# Redesigning a nanobody against a head-tail connector protein

The target is a head-tail connector protein from Nitrobacteraceae.

Target sequence: MPIVVVTPPTVFPVSRADAKKHLHAEEFADDDVYIDGLIAAATGHMDGPAGSLGRAIMPQVLEWRGDSFGFCDIRLAFPPVVNIVSVKYDDEDGAEQIVPGTDYRLVGQPGMPRVALTYGASWPQVMSQSEAVRVRYNAGYPDAASVPAPIKQAILLLVGHWYANREAVVVGSTVAELPLAVRGLLFPFQSLA

Starting nanobody, numbered sequentially along the chain: QVQLVETGGGLVQPGGSLKLSCAASGSISSFNMVGWYRQAPGKQRELVATMVGETLTLSEDSVKGRFTISRDNAKNTVYLQMNSLKPEDTAVYYCNARDVDYFSTFYWGQGTQVTVSS

Folding the sequences together gives this model.
């Protein structure tokens, strides 16, 4: 089931100042825009549905879309999942309706976040069409300080690697294999989305 | 191997406009960072504008509001729209495309000359 980004992150887990300290570039500003671009590229490689990590890193609003409520709990991808914003559906007449918040719960935190019915509740009847059910939720760590240090270090290692290789390195050749340290730092956070 | 070829340079009067194109020989959809650099005679190559992903653009202060970077992944092309050109914009302009995965592959074009003079 596809997850879409409703509201992308507006901040990055690593600041320009932190990156410049890592690069030993604090004393000049000539590369500031380039460094900002590298931070954005490294973060974008990992963060959210567009990333490879299977996690939401910086605060963002995501939406699970499905054809029906199904028979099992609705699994929410891209942990950490913070809370459910809304559960909406198209009723049998095609009108958008809202499931009352008292009818469902976020369960299975932190390892397997899911939307489950509360005891005694039932899912409403939905129109037979694609994406008739939409679960909107908040995901990501609350701020840069809350992002696990290994994720921030992986970002800094990527930025450092790319910064060191900014000169005309010959086409079709990887300048150097990325350090095993980046893969090792990220391995505990890898999530199947 | 992807090759990048810049076109659209030339001679233009101050205040004029040019649109540079950077055609890639293969897919650029995996390149999350594309950019334009320039090198004036006797100076080091400097970043002019870059695009990260499909929407985030960053540019140097000296060109902010005048130059706009864009990309068309279906055509494997990166563009630079240059408006309100000044003599100090005279340089060879280079396209850059960068794969930001763990293997960090990037490519440079051969450059196109832009000359701004009366």
């Amino acid at each position: 089931m596809p997850i879409v980004v409703v509201t992308p992150p507006t901040v990055f887990p690593v600041s320009r100042a932190d990156a410049k300290k890592h690069l030993h570039a604090e004393e000049f500003a000539d590369d500031d825009v380039y460094i900002d671009g590298l931070i954005a590229a490294a973060t974008g490689h990992m963060d959210g549905p567009a990333g490879s990590l299977g996690r939401a890193i910086m605060p963002q609003v995501l939406e699970w879309r499905g054809d029906s409520f199904g028979f099992c709990d609705i699994r929410l991808a891209f942990p950490p999942v913070v809370n459910i914003v809304s559960v909406k559906y198209d009723d049998e007449d095609g009108a958008e309706q809202i499931v009352p918040g008292t009818d469902y719960r976020l369960v299975g935190q932190p390892g397997m976040p899911r939307v489950a019915l509360t005891y005694g509740a039932s899912w409403p009847q939905v129109m037979s069409q694609s994406e008739a059910v939409r679960v909107r939720y908040n995901a990501g760590y609350p701020d840069a300080a809350s992002v696990p240090a290994p994720i921030k270090q992986a970002i800094l290692l990527l930025v450092g690697h790319w910064y060191a290789n900014r000169e005309a390195v010959v086409v079709g050749s990887t300048v150097a294999e990325l350090p095993l340290a980046v893969r090792g730092l990220l391995f505990p956070f890898q999530s199947l989305a | 191997q992807v090759q990048l070829v810049e076109t659209g340079g030339g001679l233009v009067q101050p205040g004029g406009s040019l649109k540079l194109s950077c055609a890639a020989s293969g897919s650029i959809s995996s390149f999350n960072m594309v950019g334009w650099y320039r090198q004036a005679p006797g100076k080091q190559r400097e970043l002019v504008a870059t695009m990260v992903g499909e929407t985030l653009t960053l540019s140097e202060d000296s060109v902010k509001g005048r130059f706009t970077i864009s990309r068309d992944n279906a055509k494997n092309t990166v563009y630079l729209q240059m408006n309100s050109l000044k003599p100090e914009d005279t340089a060879v302009y280079y396209c850059n495309a960068r794969d930001v995965d763990y293997f960090s592959t990037f490519y440079w074009g051969q450059g196109t000359q832009v000359t701004v003079s009366s």

All structures and outcomes here are computed predictions, with no binding measurements behind them.

## 1. Positions 101, 103 and 105

The first variant changes the binder's aspartate 101 to asparagine, phenylalanine 103 to histidine and threonine 105 to valine, all in CDR3. It ranks far worse than the starting design, which remains the reference.

In the reference, Asp101 only grazes target His45 and Trp162, Phe103 grazes target Thr174, and Thr105 has no lasting contact. The variant cannot be placed reliably on the target, and such marginal contacts do not explain why.

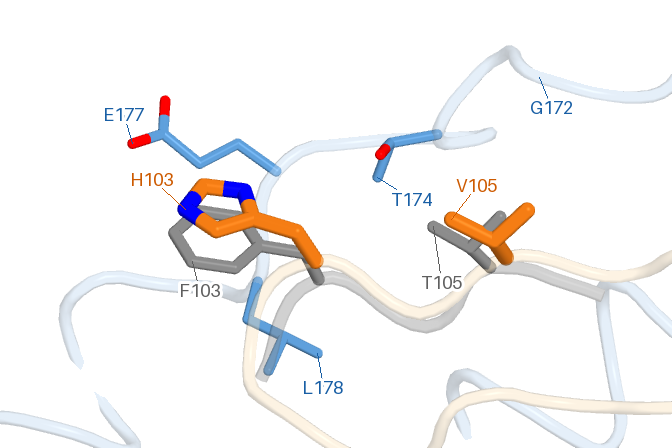
Phenylalanine 103 to histidine and threonine 105 to valine, overlaid on the reference pose near target Thr174 and Leu178, with old side chains gray, new ones orange and target residues blue. The close-ups each come from a single predicted structure, whose polar contacts are dashed; the text goes by what most predictions agree on, which may be fewer bonds.

## 2. Positions 56, 101 and 107

Leucine 56 to tyrosine in CDR2 is combined with aspartate 101 to leucine and tyrosine 107 to serine in CDR3. The predicted effect is strongly positive, and this variant becomes the reference.

Tyr56 rests against target Phe12 and Ala40, which leucine only brushed. Leu101 lies against target His45 and Leu158 and forms a backbone hydrogen bond to His45. Ser107 just reaches target Val170. The pose also shifts: binder Asn32 gains a hydrogen bond to His45 and binder Arg45 a salt bridge to target Glu167, while binder Tyr102 leaves target His45 and Val182.

Replacing a charge with a hydrocarbon beside Leu158 plausibly helps, as may the larger surface of tyrosine, but no single change can take the credit.

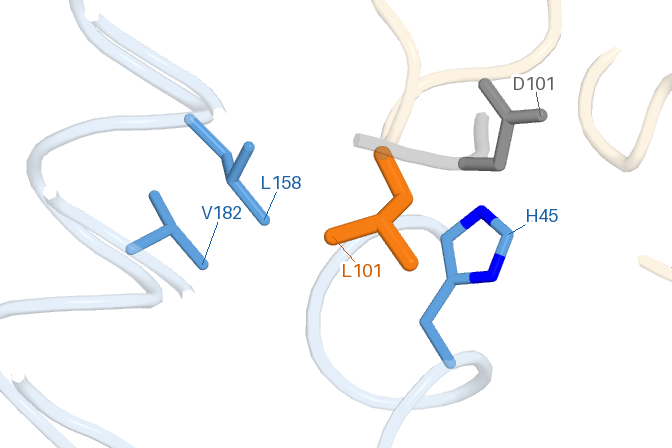
Aspartate 101 to leucine, with target His45, Leu158 and Val182.

## 3. Positions 32, 99 and 103

Changing asparagine 32 to leucine in CDR1, with aspartate 99 to glutamine and phenylalanine 103 to tyrosine in CDR3, is computed to be highly unfavorable.

Asn32 donates or accepts hydrogen bonds with target His45 and the backbone of Ala41; leucine's side chain cannot, and merely leans on Ala41. Gln99 loses the bond that Asp99 makes to His45. Phe103, which in the reference sits against target Leu158, His161 and Pro179, gives way to a tyrosine lying on Ala176.

The pose moves, giving binder Thr105 backbone bonds to target Ala168 and Val170. These apparently do not repay the losses, which include the Glu167 salt bridge and binder Met33's contact with target Leu38 and Ala41.

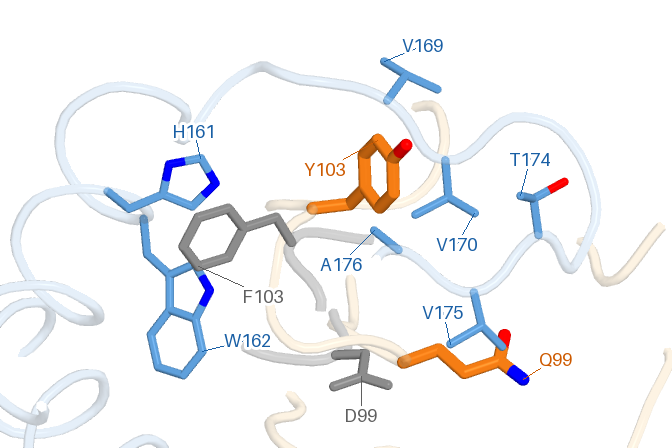
Phenylalanine 103 to tyrosine and aspartate 99 to glutamine, with target residues including His161, Trp162 and Ala176.

## 4. Positions 52, 58 and 59

In CDR2, valine 52 changes to isoleucine, leucine 58 to alanine and serine 59 to phenylalanine. The variant ranks far below the reference.

No dependable binding arrangement emerges. In the reference, Val52 fits against Gly37, Ala40 and Ala41 of a target helix, Leu58 lies along Asp36, and Ser59 skims Val33. Such small target residues allow a close approach, so isoleucine may crowd the helix, while alanine probably gives up useful surface.

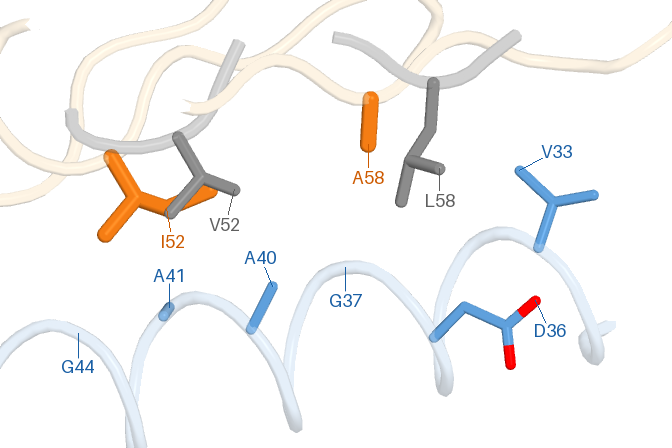
Valine 52 to isoleucine and leucine 58 to alanine, with target Asp36, Gly37, Ala40 and Ala41.

## 5. Positions 56, 99 and 106

This variant changes tyrosine 56 to arginine, aspartate 99 to serine and phenylalanine 106 to alanine. It ranks better and is carried forward as the reference.

Arg56 keeps the contact with target Phe12, an aromatic ring that can suit arginine's long, flat-ended side chain, but loses Ala40. Ser99 gives up the hydrogen bond to target His45. Position 106 has no persistent contact before or after. Elsewhere, binder Val100 gains target Leu158 and binder Tyr102 returns to His45, while binder Trp108 loses a hydrogen bond to target Glu167.

The changed residues themselves gain no contacts, so the benefit may come indirectly from a better seating of CDR3.

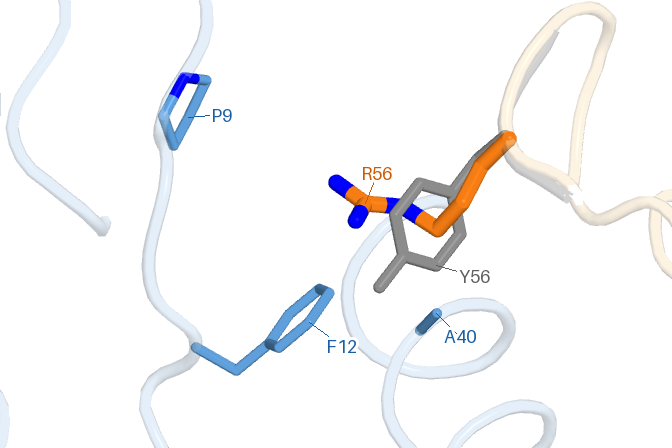
Tyrosine 56 to arginine, with target Pro9, Phe12 and Ala40.

## 6. Positions 56, 98 and 103

With arginine 56 to proline, arginine 98 to aspartate and phenylalanine 103 to tyrosine, the predicted effect is strongly negative.

The variant's position on the target is uncertain. In the reference, Arg98 of CDR3 lies against target Trp162 and hydrogen-bonds to Tyr34 and the backbone of Arg166. Aspartate is shorter and oppositely charged, so it is unlikely to do the same. Tyrosine adds a hydroxyl where Phe103 meets the largely nonpolar target patch of Leu158, His161, Leu178 and Pro179, and proline may distort CDR2.

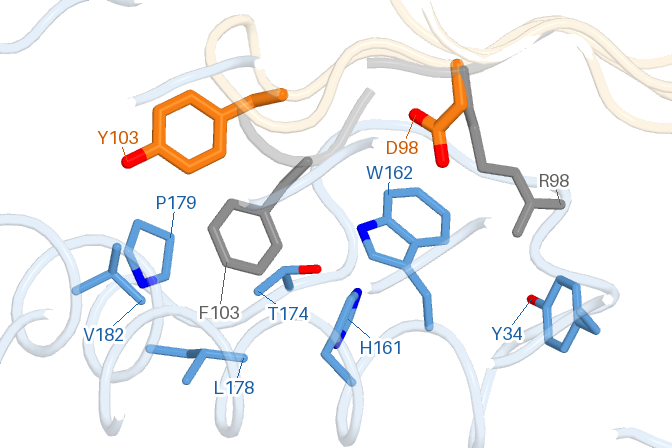
Phenylalanine 103 to tyrosine and arginine 98 to aspartate, overlaid on the reference pose with target Tyr34, His161, Trp162 and Leu178.

## 7. Positions 52, 58 and 99

Valine 52 and leucine 58 both change to asparagine, and serine 99 changes to lysine. The result ranks much worse than the reference.

No credible complex is predicted. A polar amide at 52 would face target Gly37, Ala40 and Ala41, whose side chains offer nothing to replace its bonds to water. Asn58 reduces the nonpolar surface against target Asp36, and Lys99 puts a long, charged chain where serine only brushes target His45 and Trp162. Any of these could contribute.

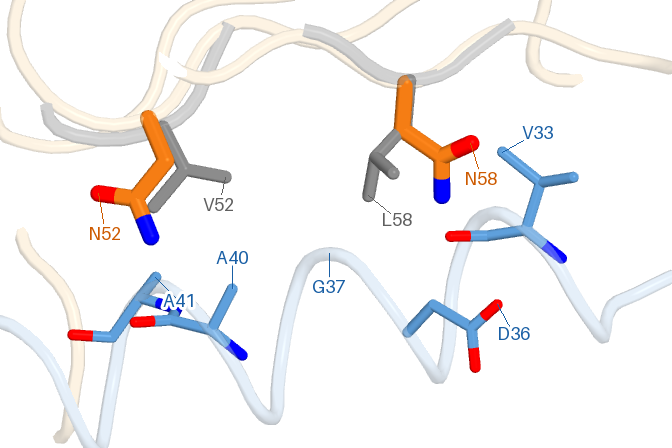
Valine 52 to asparagine and leucine 58 to asparagine, overlaid on the reference pose with target Asp36, Gly37, Ala40 and Ala41.

## 8. Positions 59, 98 and 103

The changes are serine 59 to aspartate, arginine 98 to isoleucine and phenylalanine 103 to tyrosine. Together they are computed to be very unfavorable.

The binder finds no well-defined placement. Ser59 has little contact to lose, but isoleucine cannot reproduce Arg98's hydrogen bonds to target Tyr34 and Arg166. Because Tyr103 is present too, the loss cannot be assigned to position 98 alone.

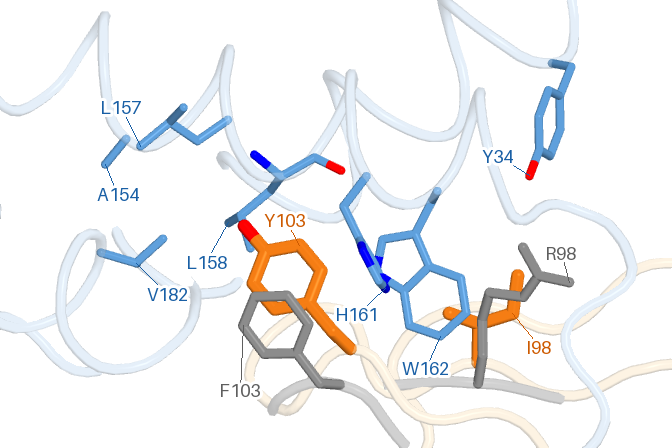
Phenylalanine 103 to tyrosine and arginine 98 to isoleucine, overlaid on the reference pose with target Tyr34, Leu158, His161 and Trp162.

## 9. Positions 98, 103 and 105

Within CDR3, arginine 98 changes to lysine, phenylalanine 103 to isoleucine and threonine 105 to isoleucine. This variant ranks far worse.

Lys98 still lies against target Trp162 but bonds to neither Tyr34 nor Arg166, suggesting that positive charge cannot stand in for arginine's branched set of hydrogen-bond donors. Ile103 keeps target His161, Leu178 and Pro179 and adds Val175, but loses Leu158. Ile105 lacks threonine's contact with Trp162, and binder Tyr102 comes away from target His45.

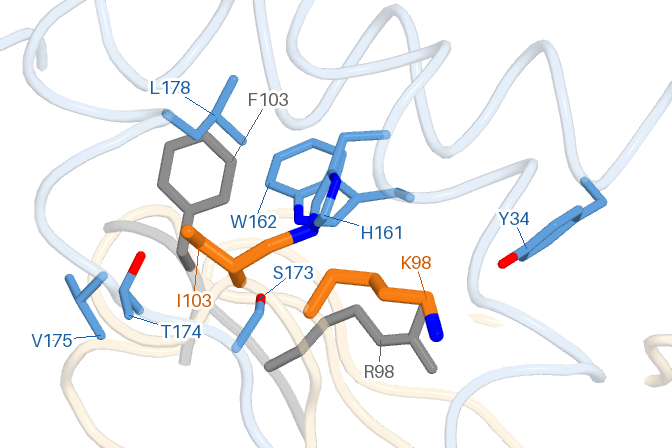
Phenylalanine 103 to isoleucine and arginine 98 to lysine, with target Tyr34, His161, Trp162, Val175 and Leu178.

## 10. Positions 100, 102 and 104

Valine 100 to glycine accompanies tyrosine 102 to arginine and serine 104 to arginine. The predicted effect is large and negative.

The variant has no reliable pose. In the reference, Val100 nestles among target Ala41, Ala42, Leu158 and Trp162, with a backbone hydrogen bond to Trp162. Glycine would leave this hydrophobic space empty and loosen the loop. The arginines add bulky charges where Tyr102 rests on target His45 and Ser104 skims Trp162.

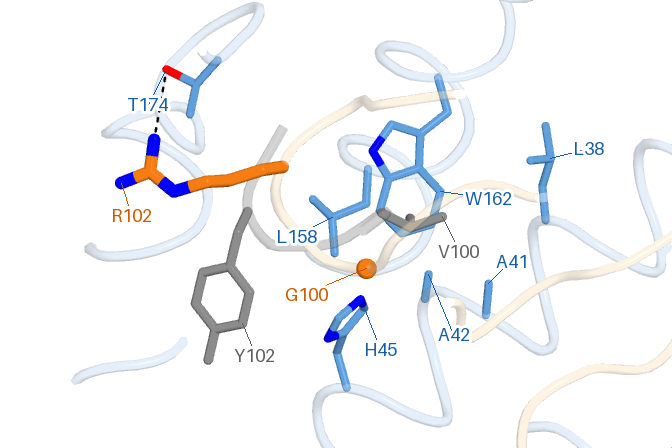
Valine 100 to glycine and tyrosine 102 to arginine, with target Ala41, Ala42, His45, Leu158 and Trp162.

## 11. Positions 32, 102 and 104

Changing asparagine 32 to glutamate, tyrosine 102 to glutamine and serine 104 to glutamate gives a variant that ranks worse.

Glu32 still touches target Ala41 and hydrogen-bonds to His45, but loses the bond to the Ala41 backbone, perhaps because a carboxylate has no hydrogen to donate. Gln102 does not hold tyrosine's contact with His45, and Glu104, like serine, only grazes target Trp162. Binder Leu101 gains contact with target Leu158. Keeping a bond to His45 may help limit the loss.

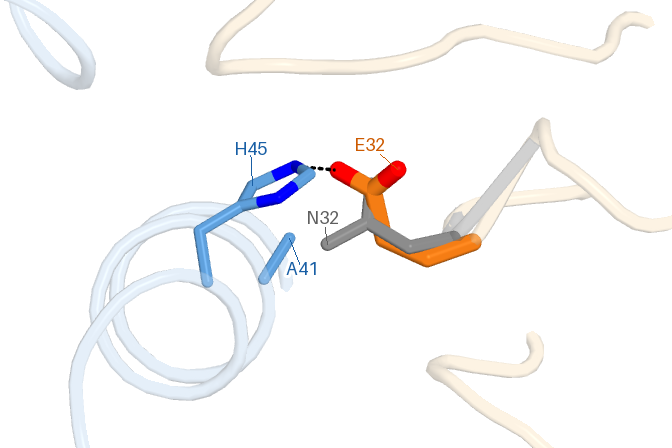
Asparagine 32 to glutamate, with target Ala41 and His45.

## 12. Positions 58, 100 and 103

Here leucine 58 changes to proline, valine 100 to glutamate and phenylalanine 103 to proline. The combination is computed to be strongly unfavorable.

No trustworthy pose results. Glu100 would bury a charge in the nonpolar hollow beside target Leu158 and Trp162. The prolines constrain both loops and remove the side chains that cover target Asp36 and the patch around Leu178.

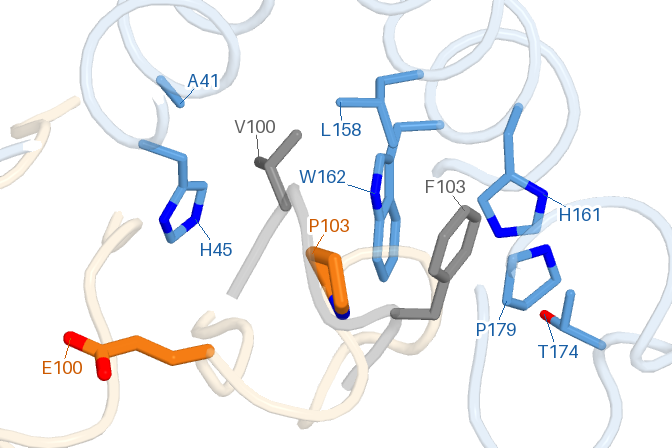
Phenylalanine 103 to proline and valine 100 to glutamate, overlaid on the reference pose with target Ala41, Leu158, His161, Trp162 and Pro179.

## 13. Positions 99, 101 and 103

Serine 99 to valine, leucine 101 to phenylalanine and phenylalanine 103 to serine together rank far worse than the reference.

Phe101 still touches target His45 but lacks leucine's backbone hydrogen bond to it. Neither Val99 nor Ser103 holds a contact, so position 103 no longer covers its hydrophobic patch. The pose shifts, and binder Asn32 loses its bonds to target Ala41 and His45. Moving the aromatic ring along the loop does not seem to preserve its role.

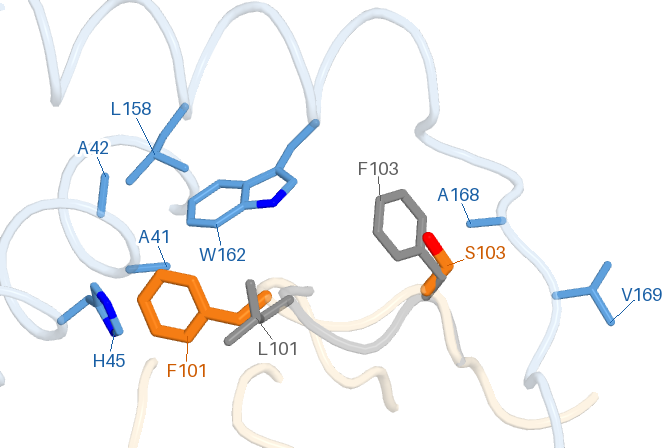
Leucine 101 to phenylalanine and phenylalanine 103 to serine, with the old binder overlaid on the new pose beside target His45, Leu158 and Trp162.

## 14. Positions 32, 101 and 103

For asparagine 32 to leucine, leucine 101 to serine and phenylalanine 103 to tyrosine, the predicted effect is sharply negative.

The complex is too uncertain to show new contacts. Leu32 cannot make asparagine's side-chain hydrogen bonds, and Ser101 offers little surface, so the grip on target His45 probably weakens from both positions. Tyr103 again brings a hydroxyl to the nonpolar patch.

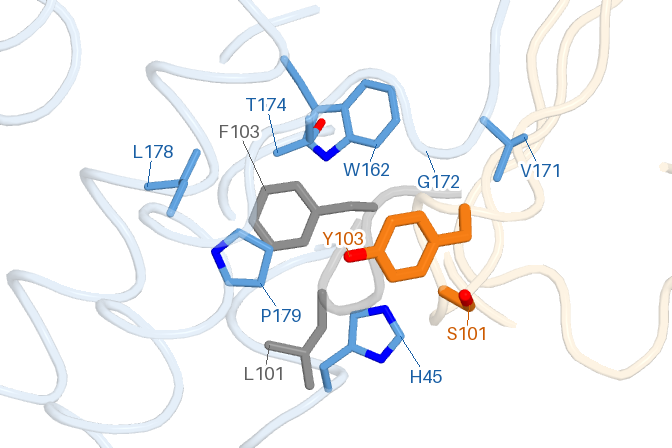
Phenylalanine 103 to tyrosine and leucine 101 to serine, overlaid on the reference pose with target His45, Trp162, Leu178 and Pro179.

## 15. Positions 32, 58 and 98

This variant changes asparagine 32 to tyrosine, leucine 58 to lysine and arginine 98 to tyrosine. It ranks much worse.

The binder cannot be located with confidence. Rigid rings probably cannot match the hydrogen-bond geometry of Asn32 at target Ala41 and His45, or of Arg98 at target Tyr34 and Arg166. Lys58 might in principle pair with target Asp36, but no benefit is apparent in this combination.

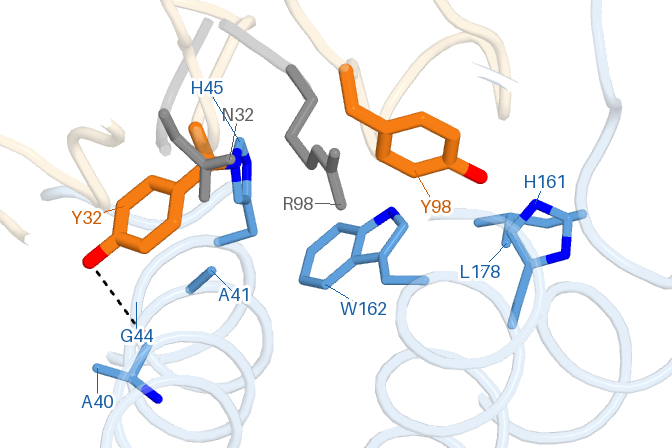
Arginine 98 to tyrosine and asparagine 32 to tyrosine, with target Ala41, His45, His161 and Trp162.

## The final design and what the target favors

Variant 5 is the best overall, ranking far better than the start with a confidently predicted interface. It carries leucine 56 to arginine, aspartate 99 to serine, aspartate 101 to leucine, phenylalanine 106 to alanine and tyrosine 107 to serine.

Final sequence: QVQLVETGGGLVQPGGSLKLSCAASGSISSFNMVGWYRQAPGKQRELVATMVGETRTLSEDSVKGRFTISRDNAKNTVYLQMNSLKPEDTAVYYCNARSVLYFSTASWGQGTQVTVSS

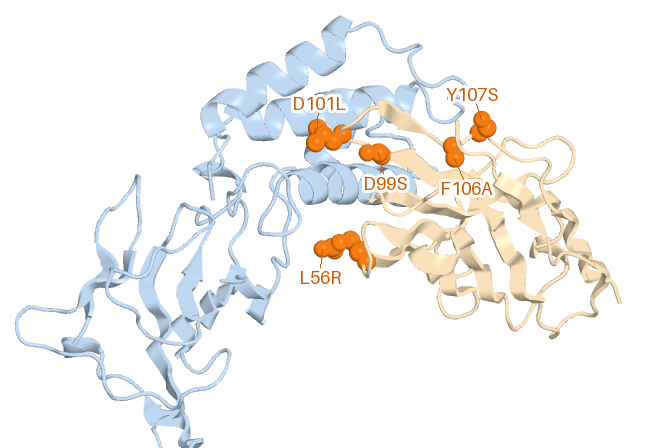
The final complex, with the target pale blue, the binder pale orange and side chains that differ from the start as orange spheres.

Because the changes come in groups, each position's preference is an inference. The predictions favor a hydrophobic CDR3 core: compact Val100 between target Ala41, Ala42, Leu158 and Trp162, Leu101 and aromatic Tyr102 against His45, and Phe103 on Leu158, His161, Leu178 and Pro179. Around it they favor specific polar partners: Asn32 for target Ala41 and His45, Arg98 for Tyr34 and the Arg166 backbone, and framework Arg45 for Glu167.

Along the target helix from Val33 to Ala41, they favor the binder's nonpolar Met33, Leu47, Val52 and Leu58. Position 56 accepts tyrosine or arginine against target Phe12, a small serine serves at 99, and 106 and 107 need not be aromatic.

The predictions argue against a charge or a void at 100, polar residues at 52 and 101, and prolines at contact positions. They also discourage replacing Asn32, Arg98 or Phe103, even with such close relatives as lysine at 98 or tyrosine at 103.